# A nanobody against a Nitrospirales putative peptidase

A tryptophan on a β-strand anchored the site, with prolines and a helix nearby. The target was a putative peptidase from Nitrospirales, possibly a single domain of it, and the binder was a 126-residue nanobody. All structures and binding outcomes here were computed predictions, and none was measured.

Target sequence: MWFSSADGTKLFGWYAEARADAAVLLWCHGNAGSVIHRLENLRELYRLGLSIFIFDYRGYGRSQGKPSEDGLYHDAIGAYDYLTRVRQIRPERLVVFGRSLGTAVATDLVSRKPAAGLILESAFPSIAAVAQYHYGGLPVHWLLGAEFKLIDRLPRLSLPTLMIHGDRDDIIPIEFGRQVFDAAKPPKWWYGIAGADHNTTYQVGGSAYFRRFADFIRGASSA

Starting nanobody: QVQLVESGGGPVEAGGSLRLSCAASGRTLSIANMAWFRQAPGKEREFLSVLRWSVNMTSIADSVKGRFTMSRDPAKITVYLQMNGLKPEDTAVYYCAAGSTTRARRLLKPSGYDDWGQGTQVTVSS

A model of the two together, with the target as the first chain:
């Protein structure tokens, strides 16, 4: 399906609707791939009774435009506006989920818009920290001009938060996730996954991973 | 109704450690969360820690992070509060609480809990 970013850029997304009163997960995915690459994870979350909206940022998958930090923030606002204005979903039913790069996007979104809860998987304090850890290397060129300083936004947030991180993540070390967790306000929960790397959290965690998502979302939302 | 019995309090020197226990009995299948609070003289009850029973996940107050740790023994339906590096300002009555609500925002407040223990005194001398 197609929707508009906050600046009018045309984006592609998937909305899997559960029952009318279900909590809604707004999924801000990571740097690699697109919506299609998350279908297995999406199916498992949907089986837990969650409505799910996942979208491609500008310049990813089928979405138009070119990526930039402010552009991605506009994209998440556009997705939020689609859910709240077009689908008429109350913010008390929305939980925003960010993975990897998406953690910065999700954090920016909830700093501007009301939501029931925030889930951050494989979070980092800033792009500068990630670049320094990798000796200046970043996975895409457009990130060189970006900051994504989600660490500065977290102390001002008052919504429930779940932090998830694999202890074998060599892309974003688990210590970065701990820094982000320490900056957030309670109520906050930490889920470290022994043996998981950047891309295997849901596989290594198995059913326990999905139970923790469902438990958190039910506690955070009014649905 | 859930009955809660705390133990493990008492006097301790500054820098010392204590481990509090809270055993639950009665209608324990209704428990969604168990928590620790404390109340110093003249102050309101202060949230310390909560454990979400179904998933064994804990959240801890910033004021005691790094010093206090919450855990459970599910076979005994018991939660613990390990308190390290105790300070005179930790002197308070420590309460165990249990509740059936899953609403995360209510878990930081006493109103989020249905059943309470009678409390155990912790006194930290300088």
């Amino acid at each position: 399906m197609w929707f508009s970013s906050a600046d009018g850029t045309k984006l592609f997304g998937w909305y899997a609707e559960a029952r009318a009163d279900a909590a809604v997960l707004l999924w801000c995915h990571g740097n690699a791939g697109s919506v299609i690459h998350r279908l297995e994870n999406l199916r498992e979350l949907y089986r837990l009774g969650l409505s799910i909206f996942i979208f491609d940022y500008r310049g990813y998958g089928r979405s138009q435009g070119k990526p930039s930090e402010d552009g991605l923030y506009h994209d998440a606002i556009g997705a939020y506006d689609y859910l709240t204005r077009v689908r008429q979903i109350r913010p008390e039913r929305l939980v925003v989920f960010g993975r990897s790069l998406g953690t910065a996007v999700a954090t920016d979104l909830v700093s501007r818009k009301p939501a029931a809860g925030l889930i951050l998987e494989s979070a980092f304090p800033s792009i500068a920290a990630v670049a320094q850890y990798h000796y200046g290397g970043l996975p895409v060129h457009w990130l060189l001009g970006a900051e994504f300083k989600l660490i500065d936004r977290l102390p001002r947030l008052s919504l429930p938060t779940l932090m998830i991180h694999g202890d074998r993540d060599d892309i974003i070390p688990i210590e970065f996730g701990r820094q982000v967790f320490d900056a957030a306000k309670p109520p906050k929960w930490w889920y470290g996954i022994a043996g998981a790397d950047h891309n295997t959290t849901y596989q290594v965690g198995g059913s326990a991973y999905f139970r923790r998502f469902a438990d958190f979302i039910r506690g955070a939302s009014s649905a | 109704q859930v009955q809660l019995v705390e133990s493990g309090g008492g006097p301790v020197e500054a820098g010392g450690s204590l481990r509090l226990s809270c055993a639950a009995s009665g209608r324990t299948l209704s428990i969604a969360n168990m928590a620790w609070f404390r109340q110093a003289p003249g102050k309101e009850r202060e949230f310390l820690s909560v454990l979400r029973w179904s998933v064994n996940m804990t959240s801890i107050a910033d004021s005691v992070k790094g010093r206090f740790t919450m855990s459970r023994d599910p076979a005994k339906i018991t939660v613990y509060l390990q308190m390290n590096g105790l300070k005179p300002e930790d002197t308070a009555v420590y309460y165990c609480a249990a509740g059936s609500t899953t609403r995360a925002r209510r878990l930081l407040k006493p109103s989020g809990y249905d059943d309470w223990g009678q409390g155990t005194q912790v006194t930290v001398s300088s």

Numbering is sequential along each chain and follows no antibody scheme. In the starting model, target Trp189 was surrounded by binder Arg52, Met57 and Ser59 from CDR2, and Ala104 and Leu107 from CDR3. Each step mutated the working design, the best nanobody up to that point.

## 1. Positions 52 and 103

Glycine in place of Arg52, with threonine in place of Arg103, greatly reduced predicted binding. Arg52 had rested on target Trp189 and formed a salt bridge with Asp215, while CDR3's Arg103 had hydrogen-bonded to target Ser222. The variant could not be placed reliably, so the loss of these contacts was only an inferred cause.

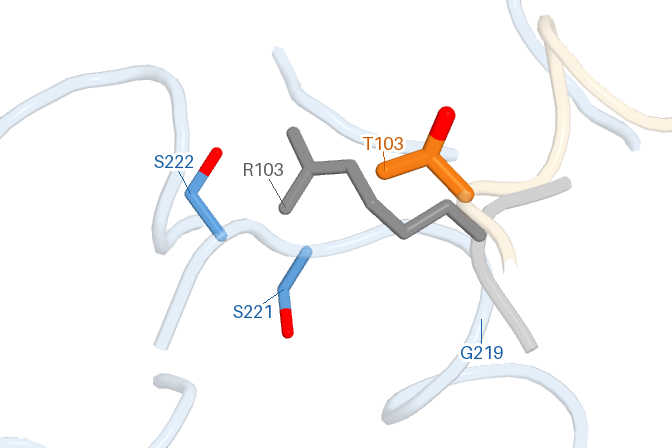
Threonine in place of Arg103, overlaid on the earlier pose, with the old side chain gray, the new one orange, and target Gly219, Ser221 and Ser222 blue. These views use one predicted model apiece and draw its polar contacts as dashes; a bond that most other predictions lack is treated as absent in the text.

## 2. Positions 52 and 58

With valine in place of Arg52 and valine in place of Thr58, the nanobody scored far below the start. No dependable pose emerged. Thr58 had only grazed target Lys188 and Trp189, so suspicion fell on position 52, where valine lacked the reach and charge to pair with target Asp215.

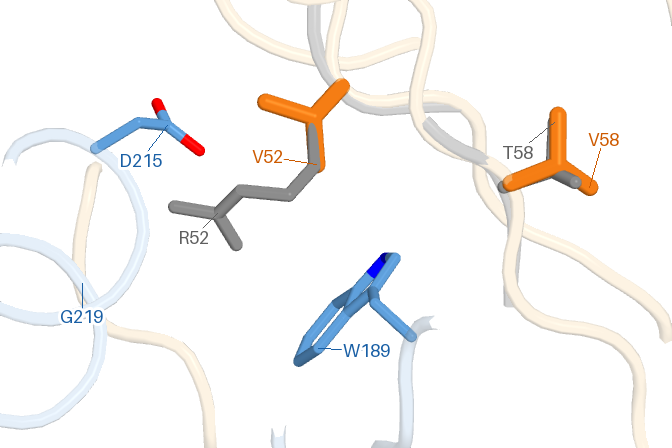
Valines in place of Arg52 and Thr58, overlaid on the earlier pose near target Trp189 and Asp215.

## 3. Positions 52, 105 and 108

Histidine in place of Arg52, tyrosine in place of Arg105 and asparagine in place of Leu108 were strongly disfavored by the calculation. In CDR3, Arg105 had hydrogen-bonded to the backbone of target Ala115 and Ala116, and Leu108 had covered target Pro186 and Pro187. The new arrangement was uncertain, but histidine probably could not sustain the Asp215 salt bridge, and polar asparagine seemed a poor match for proline rings.

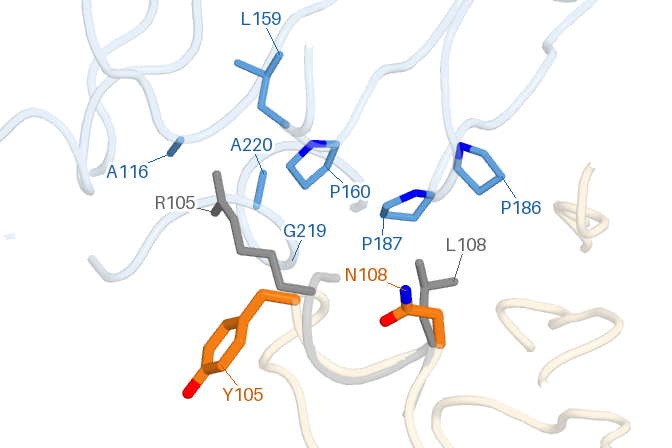
Tyrosine in place of Arg105 and asparagine in place of Leu108, overlaid on the earlier pose near target Ala116, Pro160, Pro186 and Pro187.

## 4. Positions 59 and 107

Isoleucine in place of Ser59 and valine in place of Leu107 made the nanobody far less likely to bind, by the model. Both original residues had touched target Trp189, and Ser59 had hydrogen-bonded to the backbone of target Lys188. Isoleucine offered no hydroxyl and valine had less reach, either of which might explain why the model found no convincing placement.

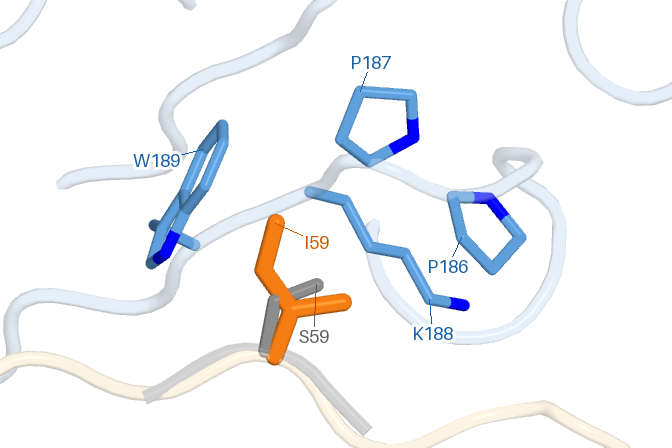
Isoleucine in place of Ser59, overlaid on the earlier pose beside target Lys188 and Trp189.

## 5. Positions 50 and 105

Isoleucine in place of Val50, together with tyrosine in place of Arg105, was predicted to impair binding severely. CDR2's Val50 had just brushed target Trp189, and Arg105 had lain against target Pro160 besides making its hydrogen bonds. Crowding by either new side chain was conceivable, but without a trustworthy pose the cause stayed open.

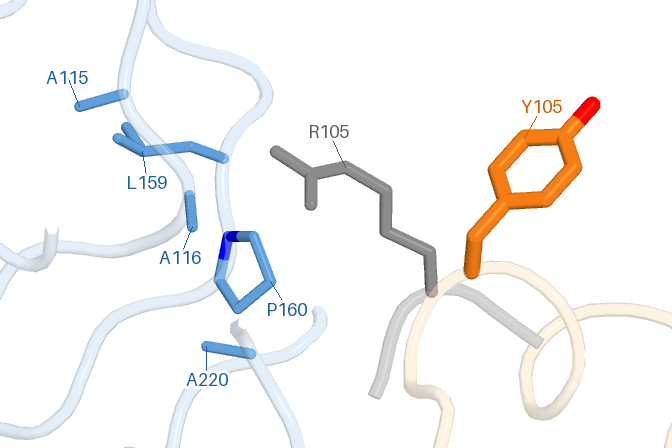
Tyrosine in place of Arg105, overlaid on the earlier pose near target Ala115, Ala116 and Pro160.

## 6. Positions 59 and 105

Phenylalanine in place of Ser59 and lysine in place of Arg105 scored far below the working design. The complex was poorly defined. Lysine preserved the positive charge, so the likelier problem was a large ring where a small hydroxyl had met the backbone of target Lys188.

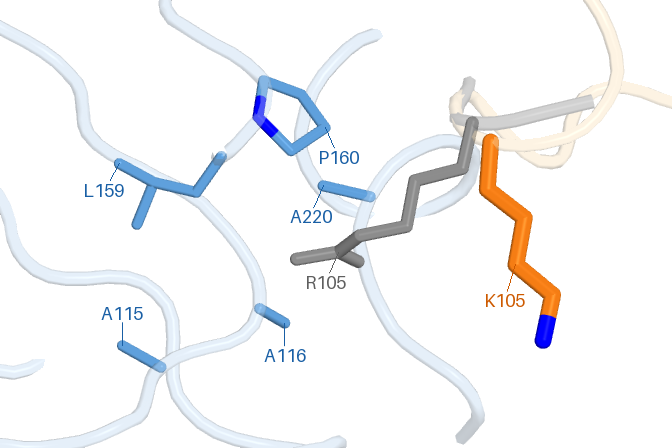
Lysine in place of Arg105, overlaid on the earlier pose near target Ala115, Ala116 and Pro160.

## 7. Positions 58 and 59

With asparagine in place of Thr58 and isoleucine in place of Ser59, predicted binding fell sharply. New contacts could not be assigned with confidence. Thr58 had contributed little contact and the isoleucine was shared with step 4, which pointed toward the loss of serine's bond to target Lys188.

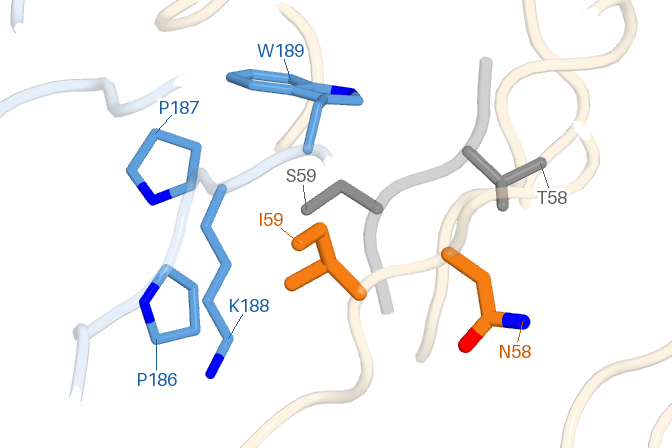
Asparagine in place of Thr58 and isoleucine in place of Ser59, beside target Lys188 and Trp189.

## 8. Positions 58 and 104

Isoleucine in place of Thr58 and phenylalanine in place of Ala104 greatly improved predicted binding, and both entered the working design. Ala104 had touched target Pro160 and Trp189 and made a backbone-to-backbone hydrogen bond with Gly219. Phenylalanine kept these and added packing against target Phe216, Gly219 and Ala220, whereas Ile58 remained peripheral.

Filling this largely nonpolar pocket probably drove the gain, although the mutations were not separated. It came despite the loss of hydrogen bonds from binder Arg52, Val55 and Arg105 to target Asp215, Arg212 and Ala115, respectively.

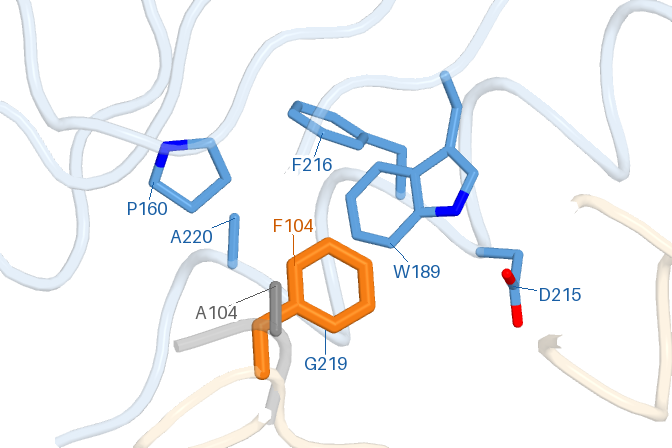
Phenylalanine in place of Ala104, among target Pro160, Trp189, Phe216, Gly219 and Ala220.

## 9. Positions 52 and 108

Glutamine in place of Arg52 and tyrosine in place of Leu108 were heavily disfavored relative to the new working design. No reliable pose was obtained. Neutral glutamine could not reproduce the salt bridge to target Asp215, and tyrosine may have fitted target Pro186 and Pro187 less well than leucine.

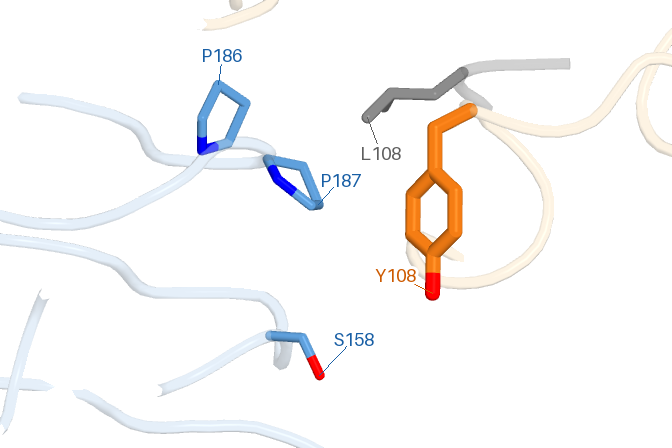
Tyrosine in place of Leu108, near target Ser158, Pro186 and Pro187.

## 10. Positions 59 and 105

Leucine in place of Ser59, with proline in place of Arg105, left the nanobody much less likely to bind, by the model. Its placement was unresolved. Arg105 no longer held a steady target contact, so plausible causes were the loss of serine's bond to target Lys188 or proline distorting CDR3 beside Phe104.

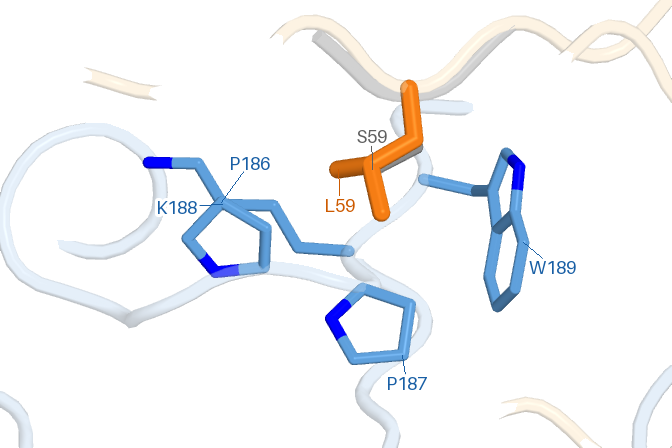
Leucine in place of Ser59, overlaid on the earlier pose beside target Lys188 and Trp189.

## 11. Positions 57 and 104

Leucine in place of Met57 and isoleucine in place of Phe104 scored above the working design and were carried forward. Leu57 retained methionine's contacts with target Trp189 and Arg212 and added Tyr191, while Ile104 touched the same residues as phenylalanine. Binder Arg52 regained its hydrogen bond to the backbone of target Asp215, and the backbone of binder Val55 again bonded to target Arg212. Leucine may have seated CDR2 better, though its effect was not isolated.

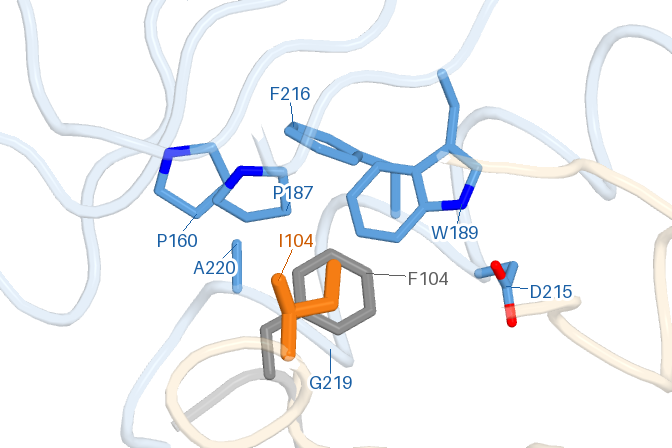
Isoleucine in place of Phe104, among target Pro160, Trp189, Phe216 and Ala220.

## 12. Positions 29, 58 and 104

Aspartate in place of Leu29, threonine in place of Ile58 and phenylalanine in place of Ile104 were favored by the calculation, and all three were kept. Position 29, in CDR1, made no steady target contact before or after, and the reversions at 58 and 104 left their partners unchanged. Elsewhere, binder Thr102 gained packing against target Arg218 and binder Arg103 bonded to the backbone of target Ser221, while Leu57 lost target Tyr191. CDR3 may have shifted subtly, but the mutated residues' own contacts did not explain the gain.

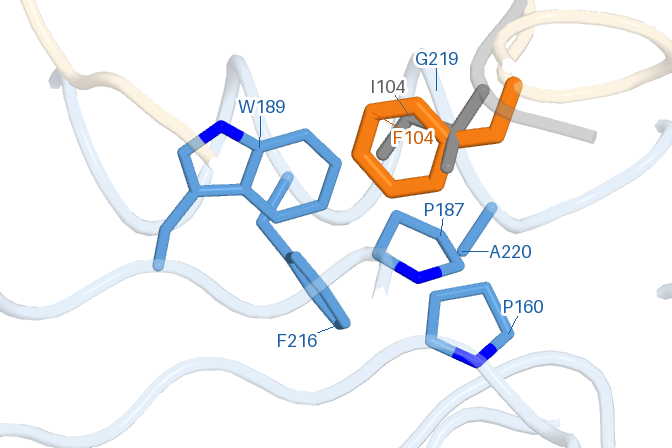
Phenylalanine in place of Ile104, among target Pro160, Trp189, Phe216 and Ala220.

## 13. Positions 54, 57 and 104

Aspartate in place of Ser54, phenylalanine in place of Leu57 and leucine in place of Phe104 greatly reduced predicted binding. Ser54, in CDR2, had hydrogen-bonded to target Asp215, so a carboxylate there probably brought repulsion. With the pose uncertain, poorer packing around target Trp189 from the other mutations could not be excluded.

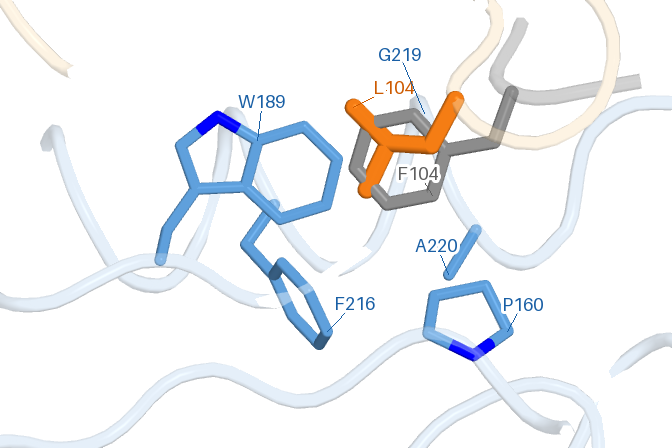
Leucine in place of Phe104, among target Pro160, Trp189 and Phe216.

## 14. Positions 59 and 107

Glycine in place of Ser59 and glutamate in place of Leu107 were predicted to impair binding badly. The model gave no credible complex. Glycine removed the hydroxyl that had bonded to target Lys188, suggesting that bulk was not the only issue at 59, but a charge in place of leucine's nonpolar contact with target Trp189 could equally have been responsible.

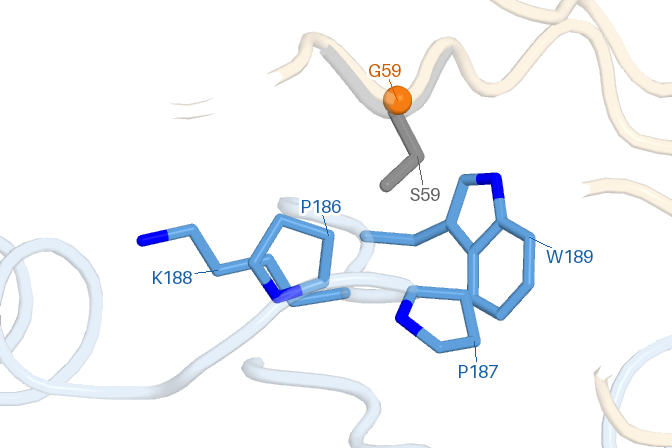
Glycine in place of Ser59, overlaid on the earlier pose beside target Lys188 and Trp189.

## 15. Positions 55 and 104

With threonine in place of Val55 and tryptophan in place of Phe104, the variant scored far below the working design. It could not be positioned securely. Threonine added polarity where CDR2's valine had lain against target Arg212 and Asp215, and tryptophan may have been too large for the pocket by target Phe216.

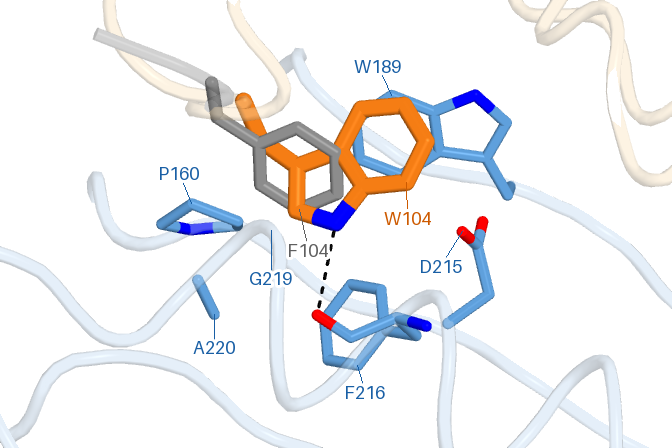
Tryptophan in place of Phe104, among target Pro160, Trp189, Phe216 and Gly219.

## 16. Positions 55 and 57

Isoleucine in place of Val55 and tyrosine in place of Leu57 were strongly disfavored by the calculation. Both original residues had pressed against target Arg212, and Leu57 also against Trp189. Enlarging them may have crowded CDR2 off the helix, though no firm pose was available to show it.

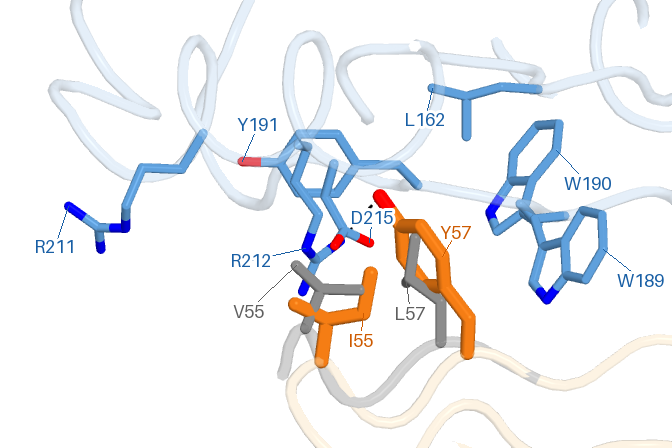
Isoleucine in place of Val55 and tyrosine in place of Leu57, near target Trp189, Tyr191, Arg212 and Asp215.

## The final design and the target's preferences

The best design came from step 12 and scored far above the start. It carried aspartate in place of Leu29, leucine in place of Met57 and phenylalanine in place of Ala104.

Final nanobody: QVQLVESGGGPVEAGGSLRLSCAASGRTDSIANMAWFRQAPGKEREFLSVLRWSVNLTSIADSVKGRFTMSRDPAKITVYLQMNGLKPEDTAVYYCAAGSTTRFRRLLKPSGYDDWGQGTQVTVSS

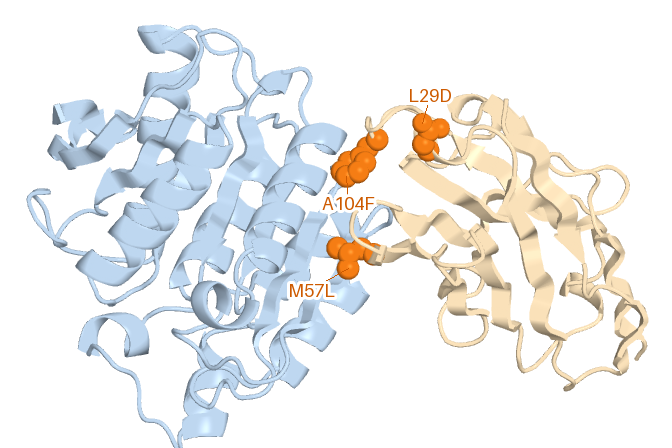
The final complex, with the target pale blue, the binder pale orange and the side chains that differ from the start as orange spheres.

The predictions favored a binder that enclosed target Trp189 and filled the adjoining pocket of Pro160, Phe216, Gly219 and Ala220. Phenylalanine or isoleucine at binder position 104 served there, with a backbone hydrogen bond to target Gly219. Moderate nonpolar side chains completed the packing: binder Val55 and Leu57 against target Arg212, Leu107 against target Trp189, and Leu108 against target Pro186 and Pro187. Every favored design also kept binder Arg52 and Ser54 for target Asp215, and the small hydroxyl of binder Ser59 for the backbone of target Lys188.

The calculation disfavored every variant that replaced Arg52 or Ser59. It also disfavored all replacements of Arg105, although that residue ended with no steady contact. Because mutations always came in combination, these warnings were inferences, and the others rested on thinner evidence: avoid negative charge at binder positions 54 and 107, aromatic rings at 57, leucine or tryptophan at 104, and larger or more polar side chains at 55 and 108.